# Designing an antibody Fv against an allene oxide cyclase barrel-like domain-containing protein from Actinomycetes

Target sequence: MYDNLHEILTSFGADIDFENPKLGQSGWYKADLVVPDEGRVGTVDGGYRLVLHRESDGMPMVHLSETLSFPQGDVHVQAWAEFPNLSNGDWLYCPAVGISGELTGRQGFRQWRPVELGKLAEAKVILFTSPTS

Starting design, numbered sequentially along each chain: VH: DVQLQESGPSLVKPSQTLSLTCSVTGDGVRSIDISWIRKFPGNRLEYMGYVAFFIDQYYNPSLKSRISITRDTSKNQYYLDLNSVTTEDTATYYCANFGGEYWGQGTLVTVSA VL: DIVLTQSPATLSVTPGNSVSLSCRASQSKYPLRHWYQQKSHESPRLLIKYSKELESGIPSRFRGRGRGTRFRLSINSVETEDFGMYFCQQDGSSNDTFGGGTKLEIK

This is the structural model for those sequences.
């Protein structure tokens, strides 16, 4: 559980036109998750695809899918997001679930926001323990 | 595995534009952010800037009026243009990825009349 | 702007002895620090990232430490191949910068 991560982009790619995005276009990214003064605690391997335009307002909507890797285990993240929110500096809130190791079956959330576009984001990853284990 | 290679002229006259190319090859090359760094005589390093993915360039403020960093994703090439050079721009120029794991060999550019 | 001040500028050491190199940032914002080694006629080589993470292939005699604005690189039992320049770098800021360097030379 981490509420003070810096997320440092290490590689990425996209075929999406950020000014005029089209259905089916996508991107991918890899990042390090770093606790200030403590070092790297995990990694991110993620992607997104523009899947539809929302009927009510035409908003381009993407589906995000990520695997976060920690020494304690892996975390899977899936979410729908408005495409501009990937780059506008607002917090993106995503449901998260532990899929391996000590984290298996725990549920929680993953948040991030870009601080320096294409390089640095702030992030949180919080998984709750089961109340009835 | 990623390899970076700088190319361009080794001699440029004052007031001209210095133009360099960074060629990126190897696995995972499709979307590596590339920075340009130069080393002056006397071993001082200067971070010059980068081009981020789609629209954002960062340029060192001391170079902002003279520098342009661009990319051609179809060729996996990154370009540095430095306008109106003087002898103070004589340095070894490097391209590197953001993580600093991969550096080119560097190319010495001398600015002289 | 963040300024990185490295000290000392030159450090003379007999092989086998241990040394410590300092880097101080003018601000604590985004305190992500890296250390590089540069030998004559070579490109910089990443030694340590995120203040303390040793890069793959770097000998365990190198160690990074630091918090906030103060960071150090230690080399236990300096070997002859360790002589050269050492630079710290500030990462995670729109004005990425390098320190002025420390020259490690044989005493």
């Amino acid at each position: 559980m981490y509420d003070n991560l810096h997320e440092i982009l290490t590689s990425f790619g996209a075929d999406i036109d950020f000014e005029n995005p089209k259905l089916g276009q996508s991107g991918w990214y890899k990042a390090d998750l770093v606790v200030p003064d403590e070092g790297r605690v995990g990694t991110v391997d993620g992607g997104y695809r523009l899947v539809l335009h929302r009927e009510s307002d035409g908003m381009p909507m993407v589906h995000l899918s990520e695997t976060l890797s920690f020494p304690q285990g892996d975390v899977h993240v899936q979410a729908w997001a408005e495409f501009p929110n990937l780059s506008n500096g607002d917090w993106l809130y995503c449901p998260a679930v532990g899929i391996s190791g000590e984290l298996t079956g725990r549920q929680g959330f993953r948040q991030w926001r870009p601080v320096e576009l294409g390089k640095l984001a702030e992030a949180k990853v919080i998984l709750f323990t089961s109340p009835t284990s | 595995d990623v390899q970076l290679q700088e190319s361009g002229p080794s001699l440029v006259k004052p007031s001209q534009t210095l133009s360099l190319t960074c060629s990126v090859t190897g696995d995972g090359v499709r979307s590596i952010d590339i920075s340009w760094i130069r080393k002056f005589p006397g071993n001082r390093l200067e971070y010059m800037g980068y081009v981020a993915f789609f629209i954002d360039q960062y340029y060192n403020p001391s170079l902002k009026s003279r520098i342009s960093i661009t990319r051609d994703t179809s060729k996996n090439q990154y370009y540095l243009d430095l306008n109106s050079v003087t002898t103070e721009d004589t340095a070894t120029y490097y391209c590197a990825n953001f993580g600093g794991e991969y550096w080119g060999q560097g190319t010495l550019v001398t600015v002289s009349a | 702007d963040i300024v990185l001040t490295q000290s000392p500028a030159t450090l003379s050491v007999t092989p086998g002895n241990s040394v410590s190199l300092s880097c101080r940032a003018s601000q604590s914002k985004y305190p992500l620090r890296h250390w590089y080694q540069q030998k004559s006629h070579e490109s910089p080589r990443l030694l340590i990232k995120y203040s303390k993470e040793l890069e793959s292939g770097i000998p365990s005699r190198f160690r990074g430490r630091g918090r906030g604005t103060r960071f150090r690189l230690s080399i236990n039992s300096v070997e002859t191949e360790d002589f050269g320049m050492y630079f710290c770098q500030q990462d995670g800021s729109s004005n990425d910068t390098f320190g002025g360097g420390t020259k490690l030379e044989i005493k």

All structures and outcomes here are computed rather than measured, with each swap's effect inferred from a predicted model of the interface.

## Candidate 1

What happens on changing VL tyrosine 50 to lysine and VL serine 93 to leucine?

Predicted binding is sharply reduced, and no reliable pose emerges. In the starting design, VL Tyr50 in CDR-L2 rests against target Ile8, Asp32, Val34 and Arg40 and hydrogen-bonds to Asp32, while VL Ser93 only grazes the target. Replacing that ring with a positive charge near Arg40 is the likelier cause, though neither swap is tested alone.

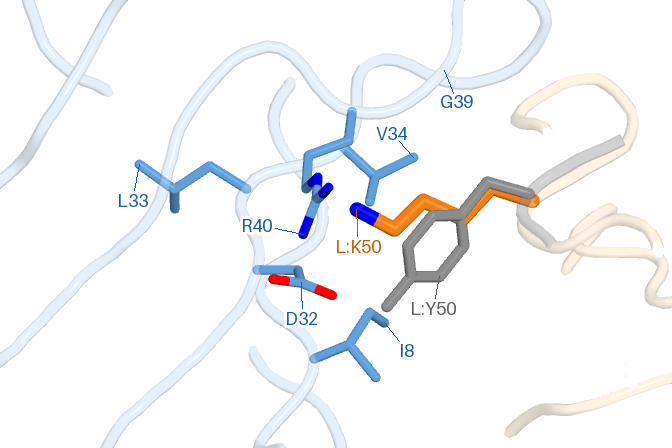
VL tyrosine 50 to lysine, overlaid on the earlier pose near target Ile8, Asp32, Val34 and Arg40, with the old side chain gray, the new one orange and the target blue. Here and below, any dashes link polar atoms that lie close in one sampled model; some don't hold up in repeat predictions, and the text doesn't count them.

## Candidate 2

How does the design respond to VH phenylalanine 54 to arginine with VL leucine 32 to glycine?

Predicted binding is essentially unchanged. VH position 54 trades hydrophobic contact with target Phe18 and Leu117 for a salt bridge to Asp17. VL Gly32 nearly loses the leucine's contact with target Ile8, but neighboring VL Pro31 now meets Ile8 and Val34. The gains may offset the losses.

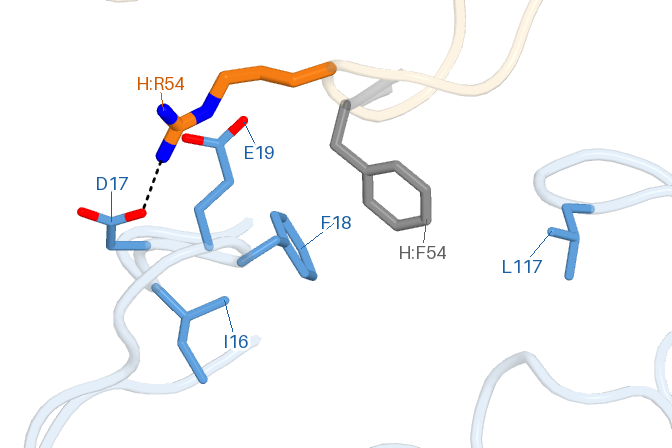
VH phenylalanine 54 to arginine, with target Asp17, Phe18 and Leu117.

## Candidate 3

What follows from VH phenylalanine 53 to glycine?

The swap is computed to be about neutral. The CDR-H2 ring lies against target Phe12, Ala14 and Phe18, whereas glycine only brushes Phe12, and VH Ser31 picks up target Trp28. Despite its contacts, the ring appears dispensable.

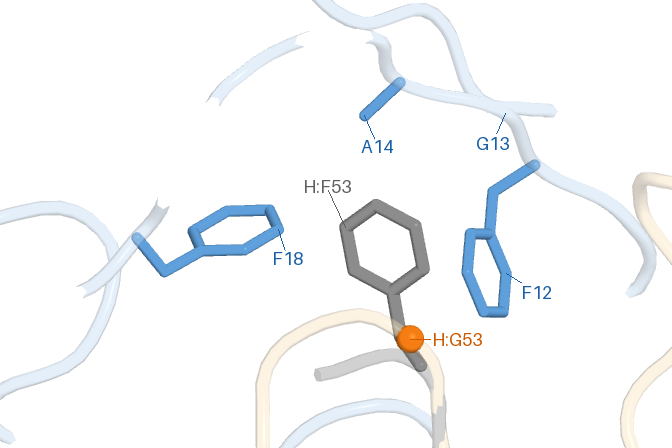
VH phenylalanine 53 to glycine, with target Phe12, Ala14 and Phe18.

## Candidate 4

What about VH phenylalanine 53 to valine, VL tyrosine 50 to phenylalanine and VL glutamate 53 to alanine?

The combination is computed to be strongly unfavorable, and its placement on the target is uncertain. Since VH position 53 tolerates glycine, suspicion falls on the two CDR-L2 swaps. One removes the hydroxyl that bonds to target Asp32, and the other removes a salt bridge to target Arg40. Either or both could be responsible.

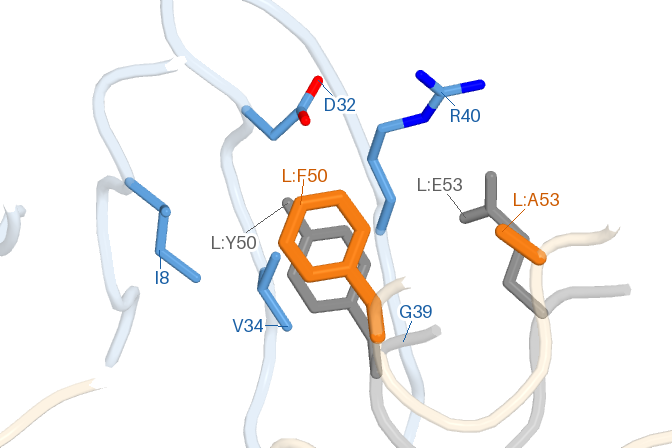
VL tyrosine 50 to phenylalanine and VL glutamate 53 to alanine, with target Ile8, Asp32, Val34 and Arg40.

## Candidate 5

What is the effect of VL tyrosine 30 to glutamate plus VL lysine 52 to tyrosine?

Predicted binding is greatly reduced, leaving no dependable model of the complex. VL Tyr30 in CDR-L1 covers target Val115 and Leu120, a hydrophobic patch that probably suits a carboxylate poorly. The other swap removes a positive charge beside target Glu38. Their effects cannot be separated.

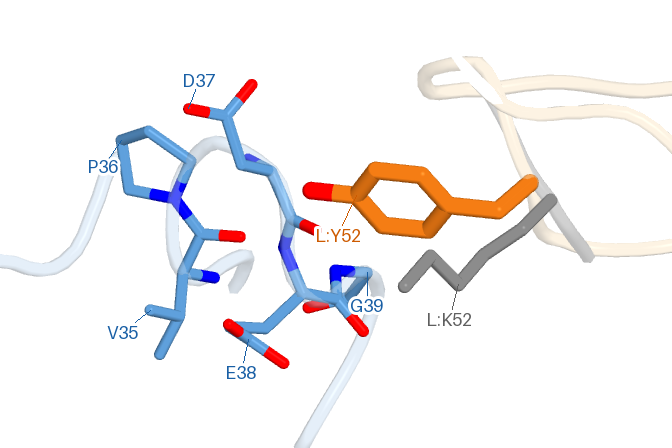
VL lysine 52 to tyrosine, overlaid on the earlier pose near target Pro36, Asp37 and Glu38.

## Candidate 6

How do three VH swaps fare together: serine 31 to alanine, phenylalanine 53 to leucine and phenylalanine 54 to asparagine?

They leave predicted binding about unchanged. VH Ala31 still touches target Phe12 but lacks the serine's hydrogen bond to its backbone. VH Leu53 keeps contact with target Phe12 and Phe18, while VH Asn54 makes no lasting contact. Neither aromatic ring seems essential here.

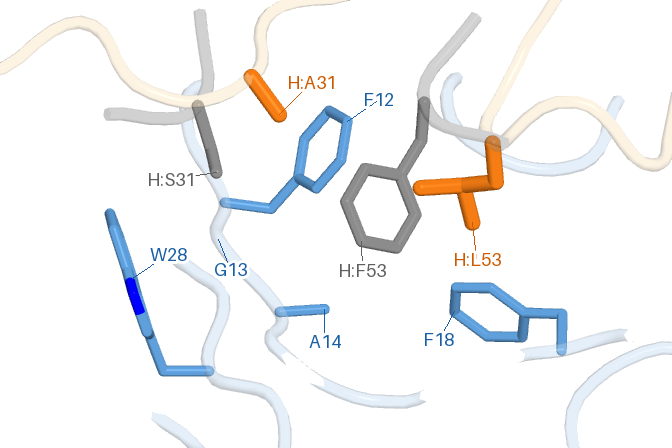
VH phenylalanine 53 to leucine and VH serine 31 to alanine, with target Phe12, Ala14, Phe18 and Trp28.

## Candidate 7

What comes of VH aspartate 56 to tyrosine with VL serine 94 to glycine?

Predicted binding is improved, and this design becomes the current lead. VH Tyr56 meets target Leu117 as the aspartate did, but a ring plausibly suits that hydrophobic neighbor better. VL Gly94 loses the serine's backbone hydrogen bond to target Glu116. Elsewhere, VH Tyr47 gains a hydrogen bond to target Lys119, VH Ala52 reaches Gly118, and VH Phe54 leaves Leu117. The credit belongs to the pair.

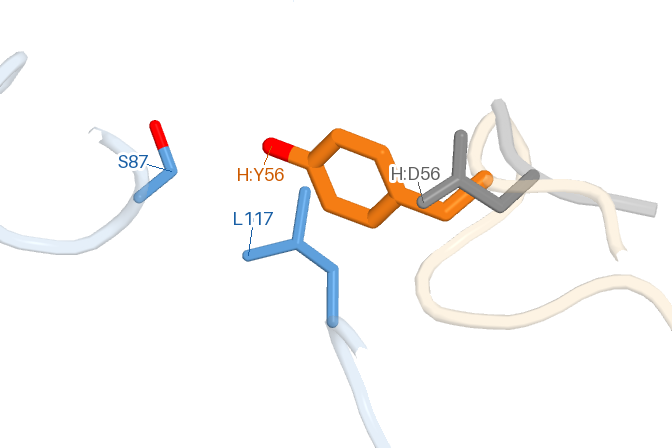
VH aspartate 56 to tyrosine, with target Ser87 and Leu117.

## Candidate 8

What does VL serine 93 to glycine do to the current lead?

Predicted binding stays essentially unchanged. This CDR-L3 position hydrogen-bonds to target Glu116 through its backbone, so glycine can make the same bond without a side chain.

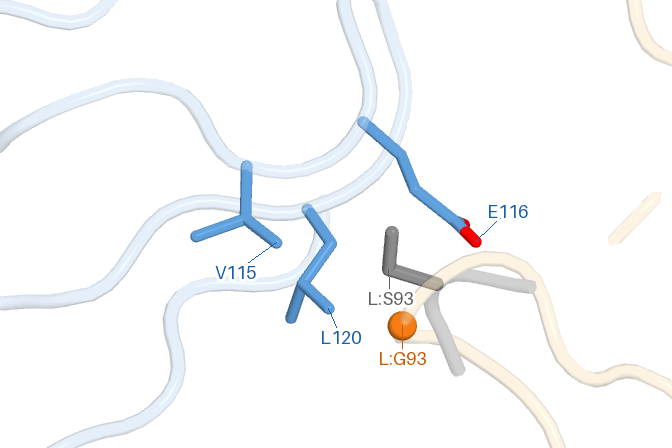
VL serine 93 to glycine, with target Val115, Glu116 and Leu120.

## Candidate 9

What happens with VH serine 31 to valine and VL glutamate 53 to tyrosine?

Together they are computed to be highly unfavorable, with no trustworthy pose. In the current lead, VH Ser31 shares a backbone-to-backbone hydrogen bond with target Phe12, and a branched valine might crowd that close approach. Tyrosine cannot replace the salt bridge from VL Glu53 to target Arg40. That loss echoes candidate 4, but is again not isolated.

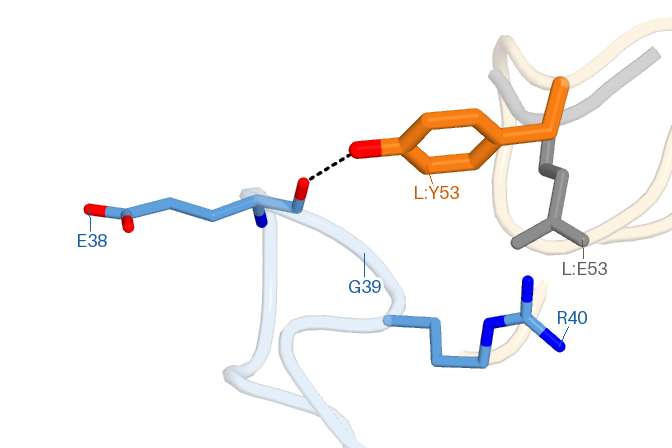
VL glutamate 53 to tyrosine, with target Glu38, Gly39 and Arg40.

## Candidate 10

What results from VH tyrosine 50 to histidine, VH tyrosine 56 to methionine and VL aspartate 96 to alanine?

Predicted binding is roughly unchanged. VH Tyr50 lies against target Glu116 and Lys119 and hydrogen-bonds to Glu116, whereas histidine only skims Lys119. That lysine also loses its bonds to VL Asp96 and VH Tyr47. VH Met56 keeps the contact with target Leu117, and VH Phe54 returns to it. The contacts do not fully explain why so many polar losses cost so little.

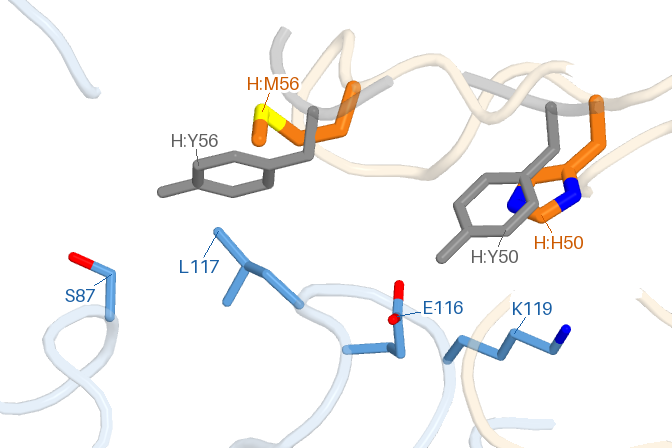
VH tyrosine 50 to histidine and VH tyrosine 56 to methionine, with target Glu116, Leu117 and Lys119.

## Candidate 11

How does VH phenylalanine 54 to leucine compare with the current lead?

It is computed to be about neutral. The ring touches target Phe18, and leucine makes no consistent contact. Alongside the arginine and asparagine results, this suggests the position contributes little.

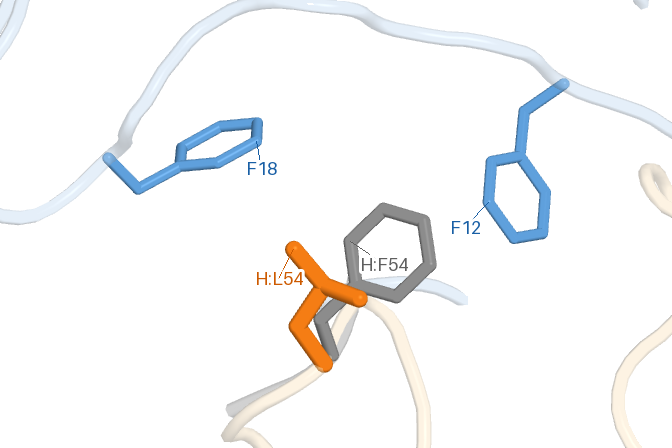
VH phenylalanine 54 to leucine, with target Phe12 and Phe18.

## Candidate 12

What is the result of VH tyrosine 50 to valine?

Predicted binding is reduced. Valine gives up the packing against target Glu116 and Lys119 and the hydrogen bond to Glu116. A new bond from VL Ser93 to Glu116 apparently does not compensate. Histidine was tolerated here amid other swaps, so a ring or some reach toward Lys119 may matter more than the hydroxyl.

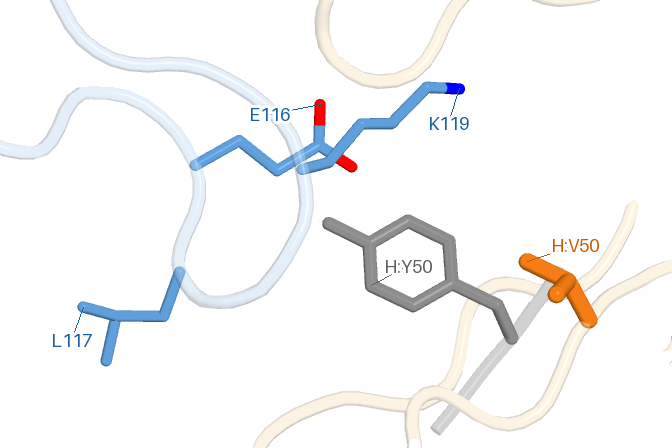
VH tyrosine 50 to valine, with target Glu116, Leu117 and Lys119.

## Candidate 13

What about VH aspartate 33 to leucine, VL leucine 32 to serine and VL glutamate 53 to tryptophan?

Predicted binding is severely reduced, and the model cannot place the Fv with confidence. The original residues contact target Phe12, Ile8 and Val34, and Arg40, respectively. VL position 32 accepted glycine earlier, making it a weaker suspect. Every candidate so far that removes the VL Glu53 salt bridge has fared this way, although VH Leu33 could also contribute.

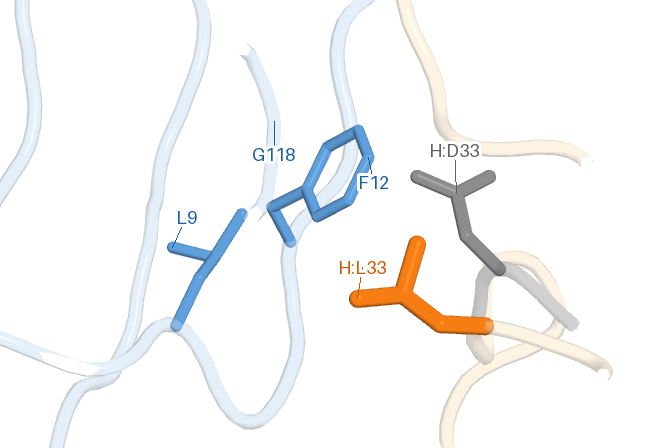
VH aspartate 33 to leucine, with target Leu9, Phe12 and Gly118.

## Candidate 14

What follows from VH valine 29 to serine?

The swap is computed to be favorable and joins the current lead. Neither residue makes sustained contact with the target. Nearby, VH Ser31 gains a hydrogen bond to the target Phe12 backbone, while VH Phe54 loses target Phe18. The benefit may come from a shift in CDR-H1, but direct contacts do not explain it.

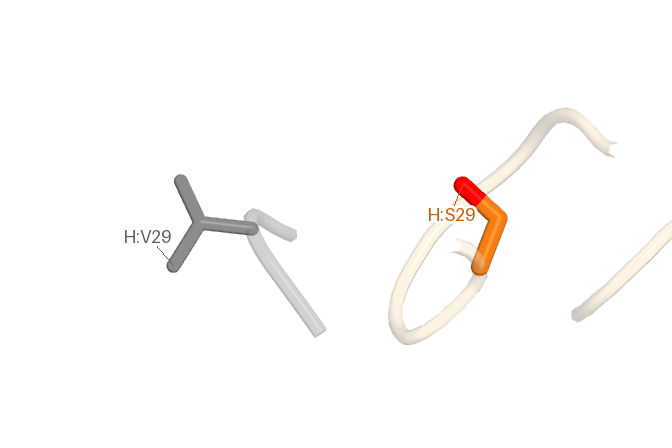
VH valine 29 to serine, with the old binder overlaid on the new pose and no target residue close enough to draw.

## Candidate 15

How does the current lead respond to three VH swaps: aspartate 33 to serine, alanine 52 to phenylalanine and phenylalanine 98 to glutamine?

Predicted binding is greatly improved, and all three are carried forward. VH Ala52 reaches only target Gly118, but Phe52 also nestles against Leu9, Phe12 and Leu117. VH Ser33 keeps contact with target Phe12 while removing a charge from this hydrophobic area, and VH Gln98 in CDR-H3 still lies against target Lys119.

VH Tyr50 moves its hydrogen bond from target Glu116 to the Leu117 backbone, while VH Tyr47 and Phe53 let go of target Lys119 and Leu9, respectively. Filling the hydrophobic patch is an appealing explanation, but no swap is tested separately.

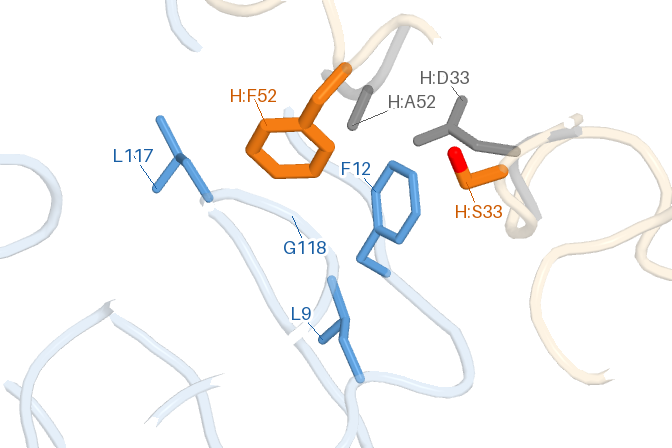
VH alanine 52 to phenylalanine and VH aspartate 33 to serine, with target Leu9, Phe12, Leu117 and Gly118.

## Candidate 16

What does VL serine 93 to valine do?

It leaves predicted binding essentially unchanged. Serine only grazes target Val115 and Glu116, whereas valine sits against Val115, and VH Tyr50 regains its bond to Glu116. As with glycine, the side chain here seems to matter little.

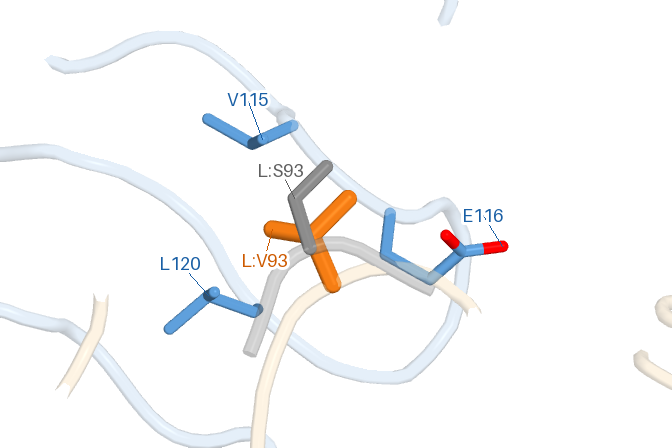
VL serine 93 to valine, with target Val115, Glu116 and Leu120.

## Candidate 17

What comes of VH arginine 30 to lysine with VH glycine 99 to asparagine?

The pair is computed to be unfavorable. Either residue at VH position 30 makes only glancing contact with target Phe12. VH Asn99 adds a hydrogen bond to the target Leu9 backbone, which glycine lacked, and VH Gln98 leaves target Lys119 to bond with the Thr10 backbone. Losing glycine may strain CDR-H3, but the cause is uncertain. More hydrogen bonds need not mean better predicted binding.

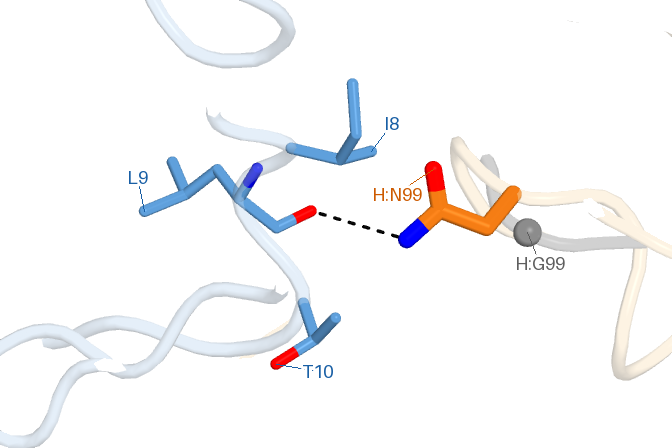
VH glycine 99 to asparagine, with target Ile8, Leu9 and Thr10.

## The best design and what the target favors

Candidate 15 is the best overall, with a confidently modelled interface and predicted binding greatly improved over the start. It carries Ser29, Ser33, Phe52, Tyr56 and Gln98 in VH, and Gly94 in VL.

Final design: VH: DVQLQESGPSLVKPSQTLSLTCSVTGDGSRSISISWIRKFPGNRLEYMGYVFFFIYQYYNPSLKSRISITRDTSKNQYYLDLNSVTTEDTATYYCANQGGEYWGQGTLVTVSA VL: DIVLTQSPATLSVTPGNSVSLSCRASQSKYPLRHWYQQKSHESPRLLIKYSKELESGIPSRFRGRGRGTRFRLSINSVETEDFGMYFCQQDGSGNDTFGGGTKLEIK

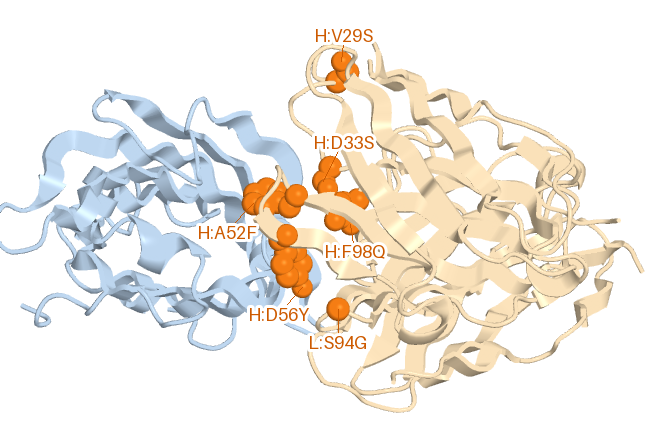
The final complex, with the target pale blue, the binder pale orange and side chains that differ from the start as orange spheres.

On the VH side, the predictions favor an aromatic residue at position 52 against target Leu9, Phe12, Leu117 and Gly118, accompanied by a small, uncharged residue at 33. They also favor tyrosine or methionine at VH 56 beside target Leu117, and a ring at VH 50 near Glu116 and Lys119. In CDR-H1, serine is preferred to valine at VH 29, and a small residue at VH 31 suits the target Phe12 backbone.

On the VL side, the predictions favor keeping Tyr50 against target Ile8, Asp32 and Val34, Glu53 paired with target Arg40, and Tyr30 against target Leu120. This evidence comes from combined swaps. VL Asp91 and Asp96 both pair with target Lys119, although Asp96 could be lost in one combination.

VH 53, VH 54 and VL 93 appear to leave room for variation. The changes to avoid, by these predictions, are stripping CDR-L2 of its bonds to target Asp32 and Arg40, shrinking VH Tyr50 to valine and, less certainly, putting a negative charge at VL 30 or replacing VH Gly99.